# Side-chain replacements in a minibinder for adenylyl-sulfate kinase

Target, a eukaryotic adenylyl-sulfate kinase sequence: MSTVGNSTNIFWQESPIGKTERQKLLNQKGCVVWITGLSGSGKSTLACSLSRELNNRGKLSYILDGDNLRHGLNKDLGFKAEDRVENIRRVGEVAKLFADAGLICIASLISPYRKDRDACREMIQNSSFIEASYSKPGFTVCNPHSVGS

Starting minibinder, 68 residues: QLTPEQQERIYRRYREPVRAIARERGLTPDEYQRLRRTVFGRLGIDPGDLNRVALVAELIDFIEERQQ

Backbone model:
């Protein structure tokens, strides 16, 4: 039996259908595309364009839009520094679940600090995490190097 | 304004349908642009916003690498 948090009698439950089986069913491997950029940078438009292209290629994807999430999952969060960190953490946790389900998860949100993005990369596994910055003409897609991110 | 490198990246990304046709038929620049507009129209991408198209193509490359 695997134990995750033993101070509260919470035990990790194993599922008979795992990630490998889900990915076979979907004929794709789950991953996360983390799009960052300033408000008004066009990151939501980029996310939509990517989603449309994936759909045309028969790939199942899902967009986590930072503004949209403030209407539900993150409706309790303000704009203080600690709220922004918690926002990013929650999006990372949901993105991890979607990728584990075998989906290509497209996270589009303001996440300006490398520390917060790197925490998500560590949680999701570097080899399944693609980072893109869309903040001005010319852009960089971060190398998904899997060693010691 | 996209750089020549960015334009080449988009062209290479969709090379099987578009590049093969363009090179096989010897398309003029104007003919190639019309073909590109048709392909990018299916993507929902405004032909005048090639920066976004270039990044989408690059992200697709990274995603496909992970599908191995």
């Amino acid at each position: 039996m695997s134990t995750v948090g033993n101070s509260t009698n919470i035990f990790w439950q194993e599922s008979p259908i795992g990630k490998t089986e889900r990915q076979k069913l979907l004929n794709q491997k789950g991953c996360v595309v983390w799009i960052t950029g300033l408000s008004g940078s066009g990151k939501s438009t980029l996310a939509c364009s990517l989603s449309r292209e994936l759909n045309n290629r028969g790939k199942l994807s899902y967009i986590l839009d930072g503004d949209n999430l403030r209407h539900g999952l993150n409706k309790d969060l303000g704009f203080k520094a600690e709220d922004r960190v918690e926002n990013i953490r929650r999006v990372g946790e949901v993105a991890k679940l979607f990728a584990d389900a075998g989906l290509i998860c497209i996270a589009s949100l303001i996440s300006p600090y490398r520390k917060d993005r790197d925490a998500c990369r560590e949680m999701i596994q570097n080899s399944s995490f693609i980072e893109a910055s869309y903040s001005k003409p010319g852009f960089t897609v971060c190398n998904p190097h899997s060693v010691g991110s | 304004q996209l750089t020549p490198e960015q334009q080449e990246r988009i062209y290479r990304r969709y090379r099987e349908p578009v590049r093969a046709i363009a090179r096989e038929r010897g398309l003029t620049p104007d003919e190639y642009q019309r073909l590109r507009r048709t392909v990018f129209g299916r993507l929902g991408i405004d032909p005048g916003d090639l920066n976004r198209v270039a990044l989408v193509a690059e992200l697709i490359d990274f995603i496909e690498e992970r599908q191995q």

The target site has a hydrophobic floor, formed by helix residues Leu46, Leu50 and Leu54 and strand residues including Val33, Ile104 and Ile130. Target Tyr134, Phe139 and Val141 line one side, while target Arg52, Glu53 and Arg57 form a charged rim. The binder lays its third helix along this surface.

All structures and binding outcomes here come from computation, not measurement. Each trial modifies the parent sequence, meaning the best design so far. Residues belong to the binder unless marked as the target's.

## The third helix and the neighboring first helix

Problem 1. Phe62, in helix 3, rests against target Ile130 and Val141. What does Phe62→Ile do?

Solution. Predicted binding is about the same, so the parent sequence stays. Ile62 still touches target Ile130, suggesting that the aromatic ring is dispensable.

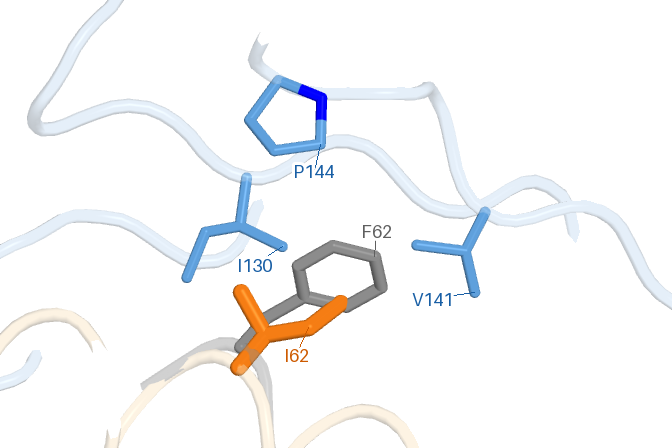
Phe62→Ile beside target Ile130 and Val141, with the old side chain gray, the new one orange and target residues blue. Each close-up shows one of several predicted models, with close polar atoms joined by dashes; some don't hold up in repeat predictions, and the text doesn't count them.

Problem 2. Arg12, in helix 1, has no lasting target contact. Does Arg12→Glu matter?

Solution. The variant is expected to be a stronger binder and becomes the parent sequence. Glu12 makes no steady contact either, but Glu5 and Glu8 now reach target Arg52. Reversing the charge may ease the helix's approach to the rim's arginines.

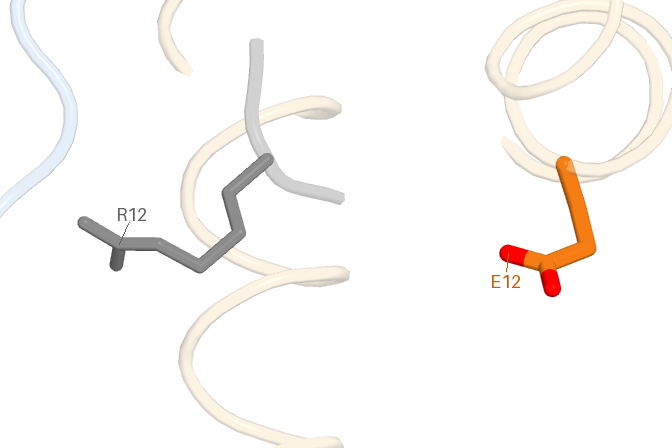
Arg12→Glu, with the old binder superimposed on the new pose and no target residue close enough to draw.

Problem 3. Arg66 hydrogen-bonds to the backbone of target Ser127 and touches target Ile130. How does Arg66→Ile fare?

Solution. The predicted effect is neutral, and Arg66 stays. Isoleucine meets target Cys31 and Ile130, so nonpolar packing may offset the lost hydrogen bond.

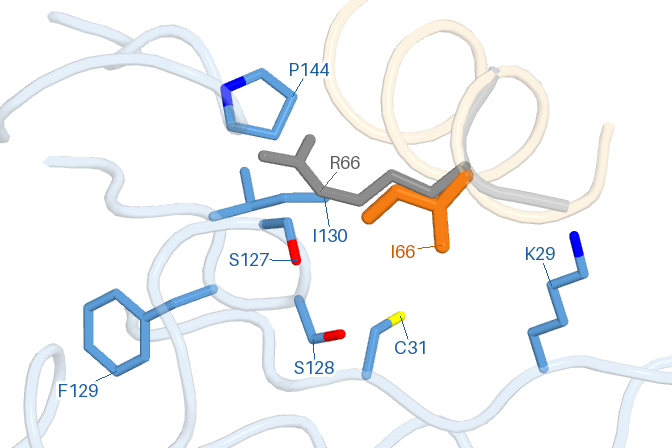
Arg66→Ile near target Cys31, Ser127 and Ile130.

Problem 4. The binder's Arg52, early in helix 3, lies against target Thr45 and Leu46 and hydrogen-bonds to target Ser49. What follows from Arg52→Pro?

Solution. The variant is predicted to bind far worse. Proline only grazes target Leu46, the binder shifts, and Glu5 and Glu8 lose their contacts. Proline probably lacks the reach and hydrogen bonding needed to secure this end.

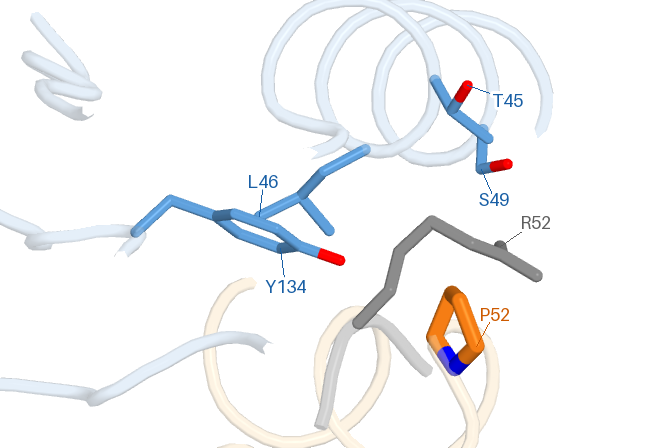
Binder Arg52→Pro beside target Thr45, Leu46 and Ser49.

## The hydrophobic floor and its aromatic edge

Problem 5. Asn51 touches target Phe139 and bonds to the backbone of target Gly138; Leu59 sits on target Val33, Leu50 and Ala132. What about Asn51→Tyr + Leu59→Arg?

Solution. The pair is computed to be highly unfavorable, and no reliable pose emerges. Burying a charge in the floor is a plausible cause, though the two replacements are not separated.

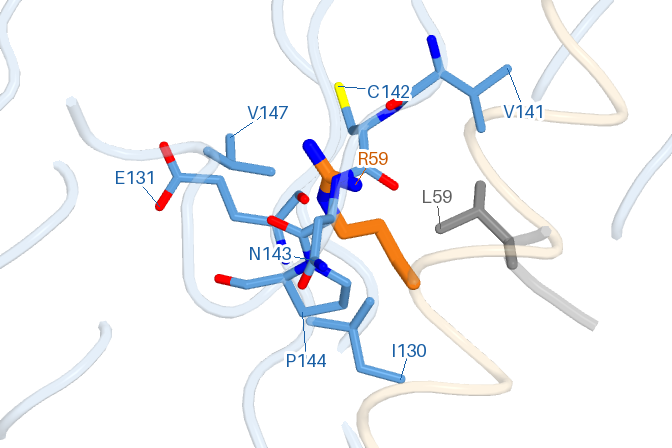
Leu59→Arg, overlaid on the parent's pose, near target Ile130, Glu131 and Val141.

Problem 6. Leu55 contacts target Leu46, Ala132, Tyr134 and Cys142. What is the effect of Leu55→Arg?

Solution. The predicted effect is negative. Arginine keeps target Tyr134 and bonds to the backbone of target Thr140, but gives up the other contacts. A long, charged side chain seems ill suited to this nonpolar recess.

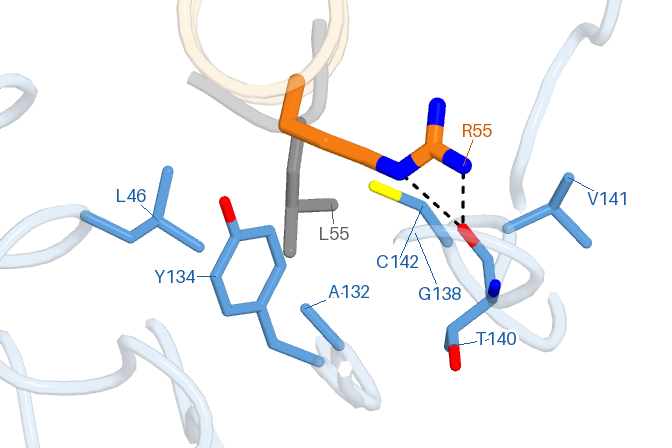
Leu55→Arg among target Leu46, Tyr134 and Thr140.

Problem 7. Gln33, in helix 2, has no steady target partner, and Ala54 touches target Phe139. How does Gln33→Phe + Ala54→Trp compare?

Solution. This is expected to be a weaker binder. Neither new ring settles against the target. Tryptophan may be too bulky for alanine's place, but either replacement could be responsible.

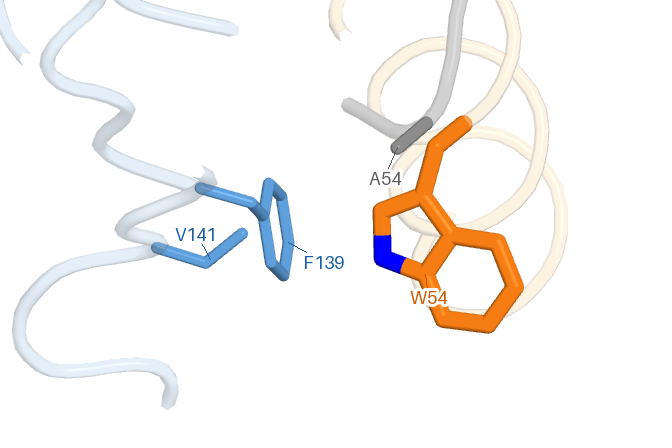
Ala54→Trp near target Phe139 and Val141.

Problem 8. Leu55 occupies the recess by target Leu46, Ala132 and Tyr134. What happens with its isomer, in Leu55→Ile?

Solution. The variant is predicted to bind worse. Ile55 touches target Leu46, Phe139 and Thr140, while Ala54 loses target Phe139. Branching next to the backbone may fit poorly here despite the similar hydrophobicity.

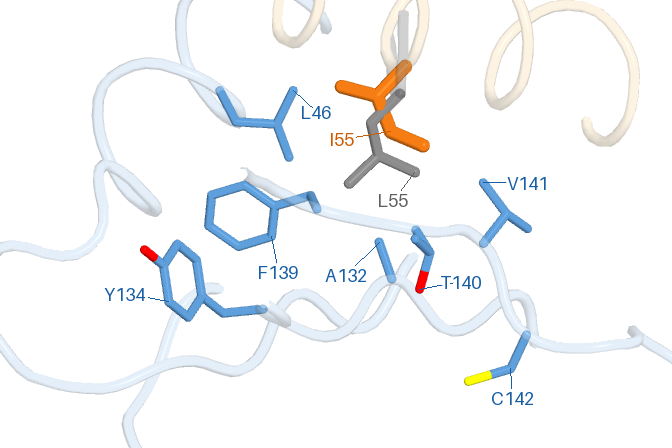
Leu55→Ile among target Leu46, Tyr134, Phe139 and Thr140.

Problem 9. Ile60 spans target Leu50, Glu53, Leu54 and Arg57. What does Ile60→Val change?

Solution. Computed binding hardly moves, and Ile60 stays. Valine retains only target Arg57, which suggests that the other contacts are not essential.

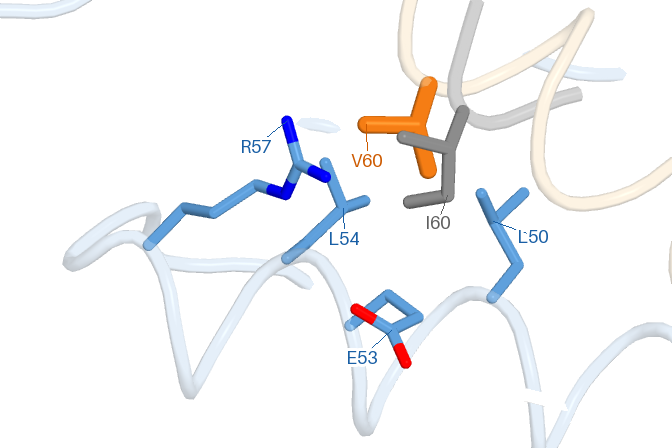
Ile60→Val beside target Leu50, Glu53, Leu54 and Arg57.

## The flanking helices

Problem 10. Arg36, in helix 2, just brushes target Phe139. How does Arg36→Glu fare?

Solution. The predicted effect is strongly negative. Glu36 has no steady contact, and Glu5 and Glu8 let go of target Arg52. The local contacts do not explain so large an effect.

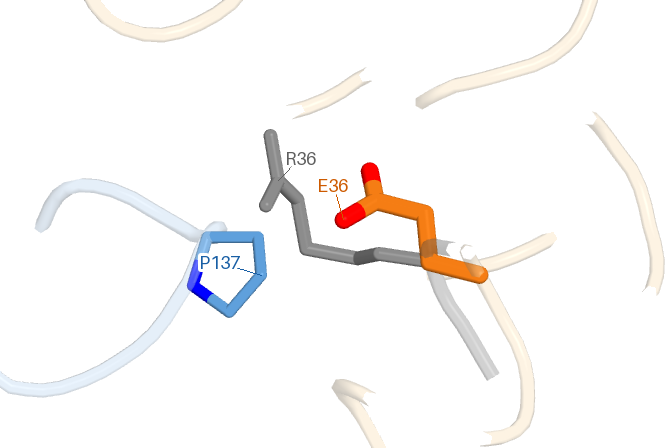
Arg36→Glu near target Pro137, with the old binder superimposed on the new pose.

Problem 11. Glu8, in helix 1, hydrogen-bonds to target Ser49 and forms a salt bridge with target Arg52. What follows from Glu8→Leu?

Solution. The variant is predicted to bind better and becomes the parent sequence. Leu8 lies against target Glu53, and Glu12 gains a salt bridge with target Arg57. Helix 1 appears to trade one attachment to the rim for a more useful one.

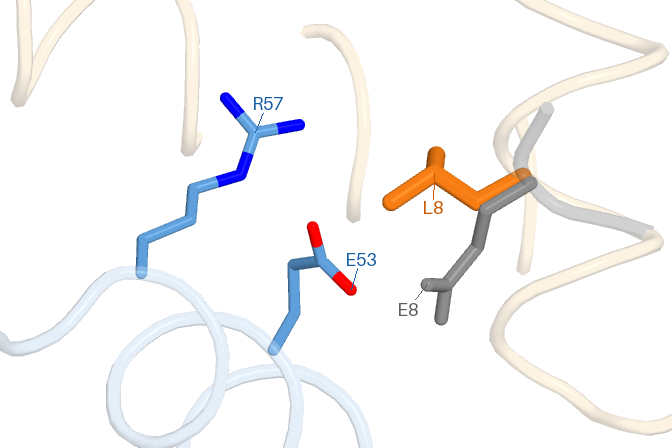
Glu8→Leu near target Glu53 and Arg57, with the old binder superimposed on the new pose.

## Along the third helix

Problem 12. Binder Arg52 contacts target Thr45, Leu46, Ser49 and Tyr134; Gln67 touches target Gln28 and bonds to the backbone of target Lys29. What does Arg52→Lys + Gln67→Lys do?

Solution. The pair is computed to be unfavorable. Lys52 keeps only target Tyr134, Lys67 disengages, and Arg66 and Gln68 lose their hydrogen bonds. A new salt bridge from Glu65 to target Lys29 apparently cannot compensate for loosening both ends of the helix.

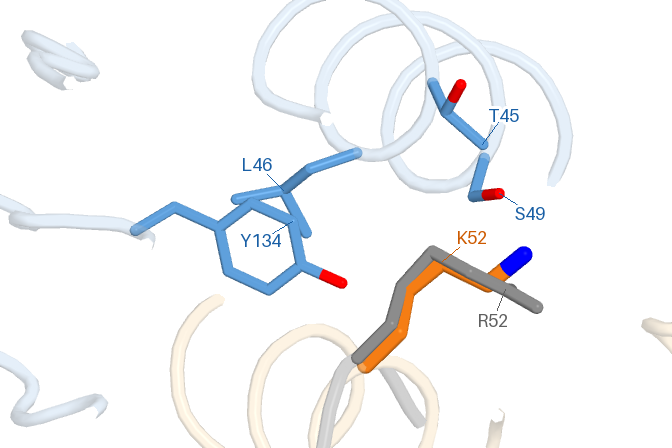
Binder Arg52→Lys beside target Thr45, Leu46, Ser49 and Tyr134.

Problem 13. Leu55 now touches target Leu46 and Tyr134, and Phe62 touches target Ile130 and Pro144. What about Leu55→Ala + Phe62→Arg?

Solution. The predicted effect is positive, and both replacements enter the parent sequence. Ala55 keeps leucine's partners and adds target Phe139, Arg62 lies along target Ile130 and Val141, and Leu59 gains target Leu46. Small, helix-favoring alanine may let the helix sit closer, but neither replacement can be credited alone.

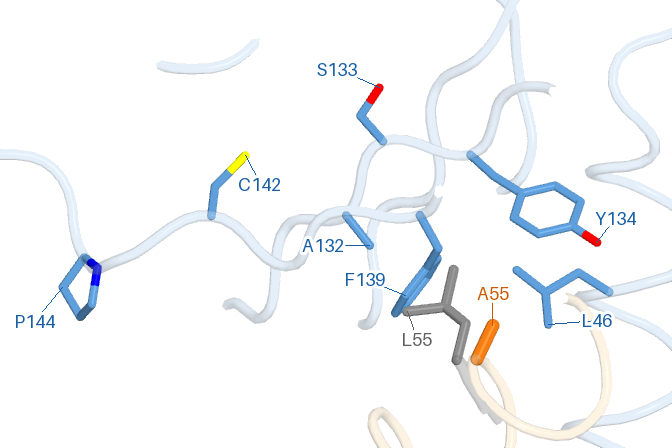
Leu55→Ala among target Leu46, Tyr134 and Phe139.

Problem 14. Glu64 forms a salt bridge with target Arg57. How does Glu64→Asn compare?

Solution. The variant is expected to be a much weaker binder, and its placement is uncertain. Shorter, neutral asparagine cannot form the salt bridge, which probably helps position the helix.

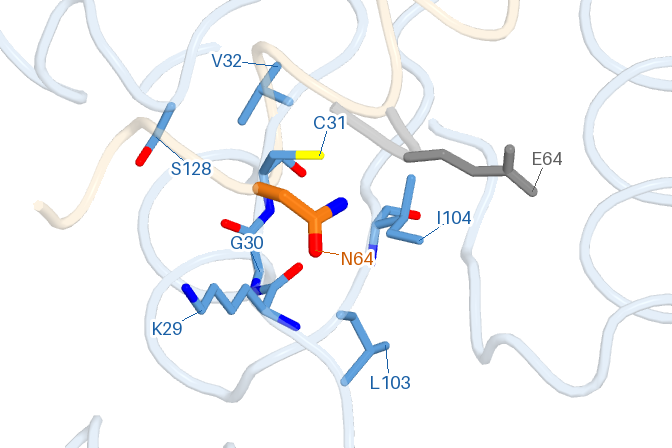
Glu64→Asn, overlaid on the parent's pose, near target Lys29, Cys31 and Ile104.

## The periphery and the center

Problem 15. Thr28, in a loop, and Asp30, in helix 2, make no lasting target contact. Does Thr28→Ser + Asp30→Glu matter?

Solution. The pair is computed to be neutral and is not kept. Both replacements are conservative, and neither engages the target.

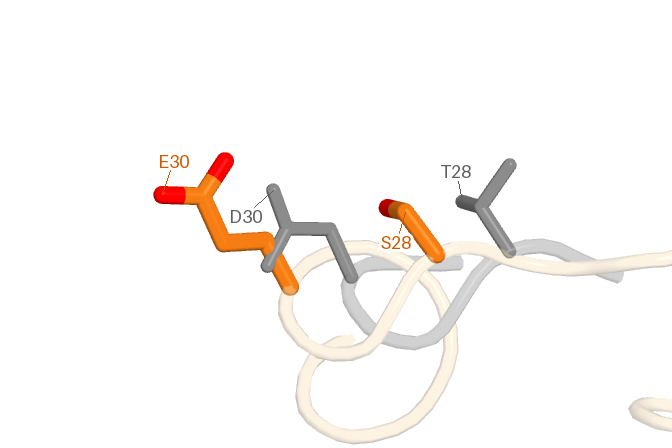
Thr28→Ser + Asp30→Glu, with no target residue close enough to draw.

Problem 16. Leu59 nestles among target Val33, Leu46, Leu50 and Phe139. What is the effect of Leu59→Phe?

Solution. The variant is predicted to bind far worse. Phenylalanine loses these partners and meets target Ile130 and Val141 instead. The rigid ring probably cannot fit leucine's pocket.

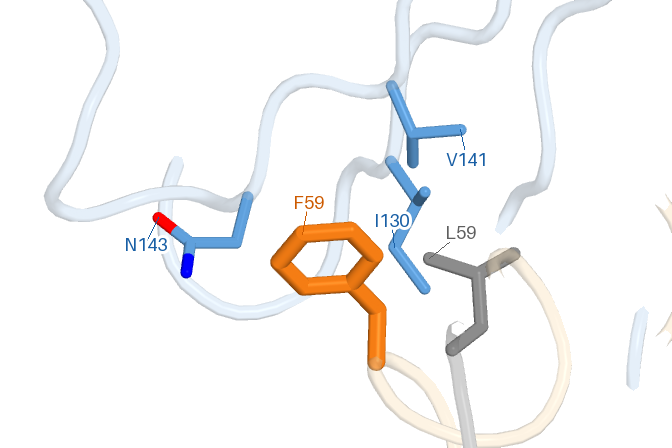
Leu59→Phe near target Ile130 and Val141, with the old binder superimposed on the new pose.

Problem 17. Glu5 skims target Glu53 and Asn56, while the backbone of Gln68 bonds to target Lys29. What does Glu5→Gln + Gln68→Met change?

Solution. Predicted binding is essentially unchanged, and the parent sequence stays. The same contacts persist, likely because one is marginal and the other needs no particular side chain.

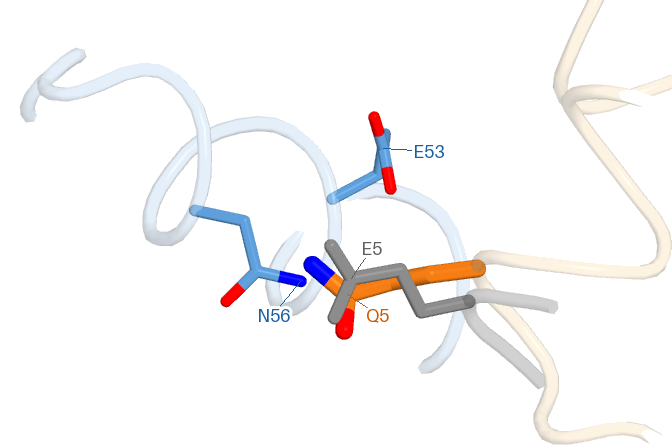
Glu5→Gln near target Glu53 and Asn56.

Problem 18. Leu59 fills the pocket by target Val33 and Leu50, and Arg66 contacts target Ser127 and Ile130. How does Leu59→Ala + Arg66→Lys fare?

Solution. The predicted effect is strongly negative, with no dependable pose. Since position 66 tolerates isoleucine, an underfilled pocket at 59 is the likelier cause, although this trial does not isolate it.

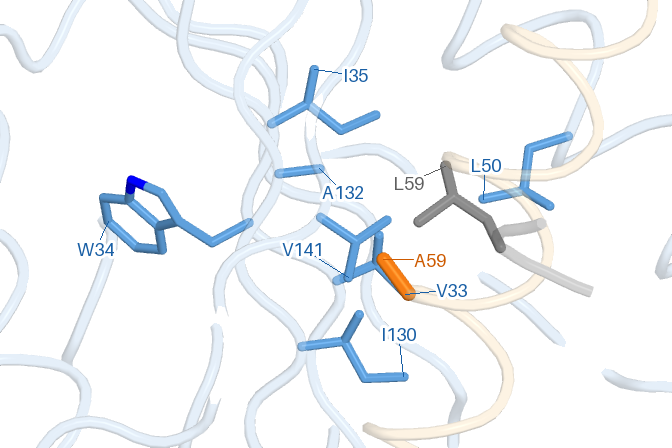
Leu59→Ala, overlaid on the parent's pose, among target Val33, Ile35, Leu50 and Ala132.

Problem 19. Glu12 pairs with target Arg57, and Ile63 presses into target Val33, Leu50, Leu54 and Ile104. What follows from Glu12→Trp + Ile63→Trp?

Solution. The pair is computed to be very unfavorable, and the binder cannot be placed with confidence. Crowding of the floor, loss of the salt bridge, or both could account for this.

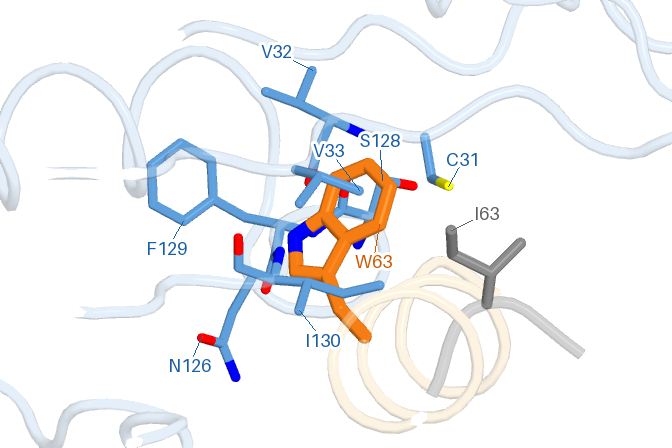
Ile63→Trp, overlaid on the parent's pose, near target Cys31, Val33 and Ile130.

## The whole interface

The best design, from trial 13, carries Glu8→Leu + Arg12→Glu + Leu55→Ala + Phe62→Arg. It is predicted to bind far better than the start, with a confidently modelled interface.

Final sequence: QLTPEQQLRIYERYREPVRAIARERGLTPDEYQRLRRTVFGRLGIDPGDLNRVAAVAELIDRIEERQQ

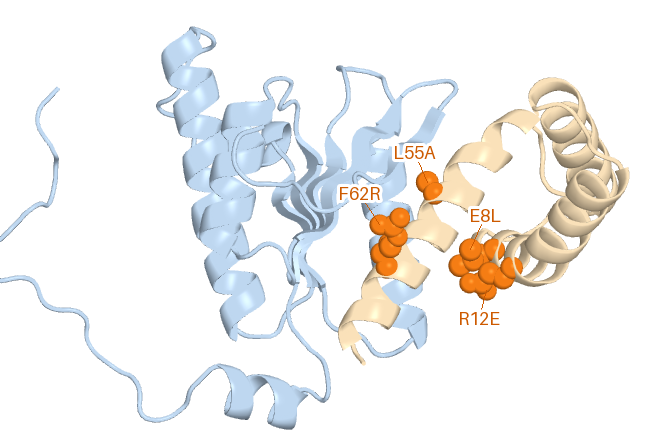
The final complex, with the target pale blue, the binder pale orange and side chains that differ from the start as orange spheres.

The predictions favor a helix that sets aliphatic side chains, centrally Leu59 and Ile63, on the target's hydrophobic floor. Val56 and Ile60 support them, with valine tolerated at 60. Small Ala55 is favored in combination with Arg62.

Around this core, the predictions favor acidic Glu12 and Glu64 facing target Arg57, and nonpolar Leu8 against target Glu53. Binder Arg52 and Gln67 appear to hold the two ends of helix 3.

The single replacements they disfavor are an aromatic ring at 59, arginine or isoleucine at 55, proline at 52, neutral asparagine at 64 and charge reversal at 36. Paired trials also caution, less directly, against a charged or tiny residue at 59, tryptophan at 54 or 63, and lysines at 52 and 67.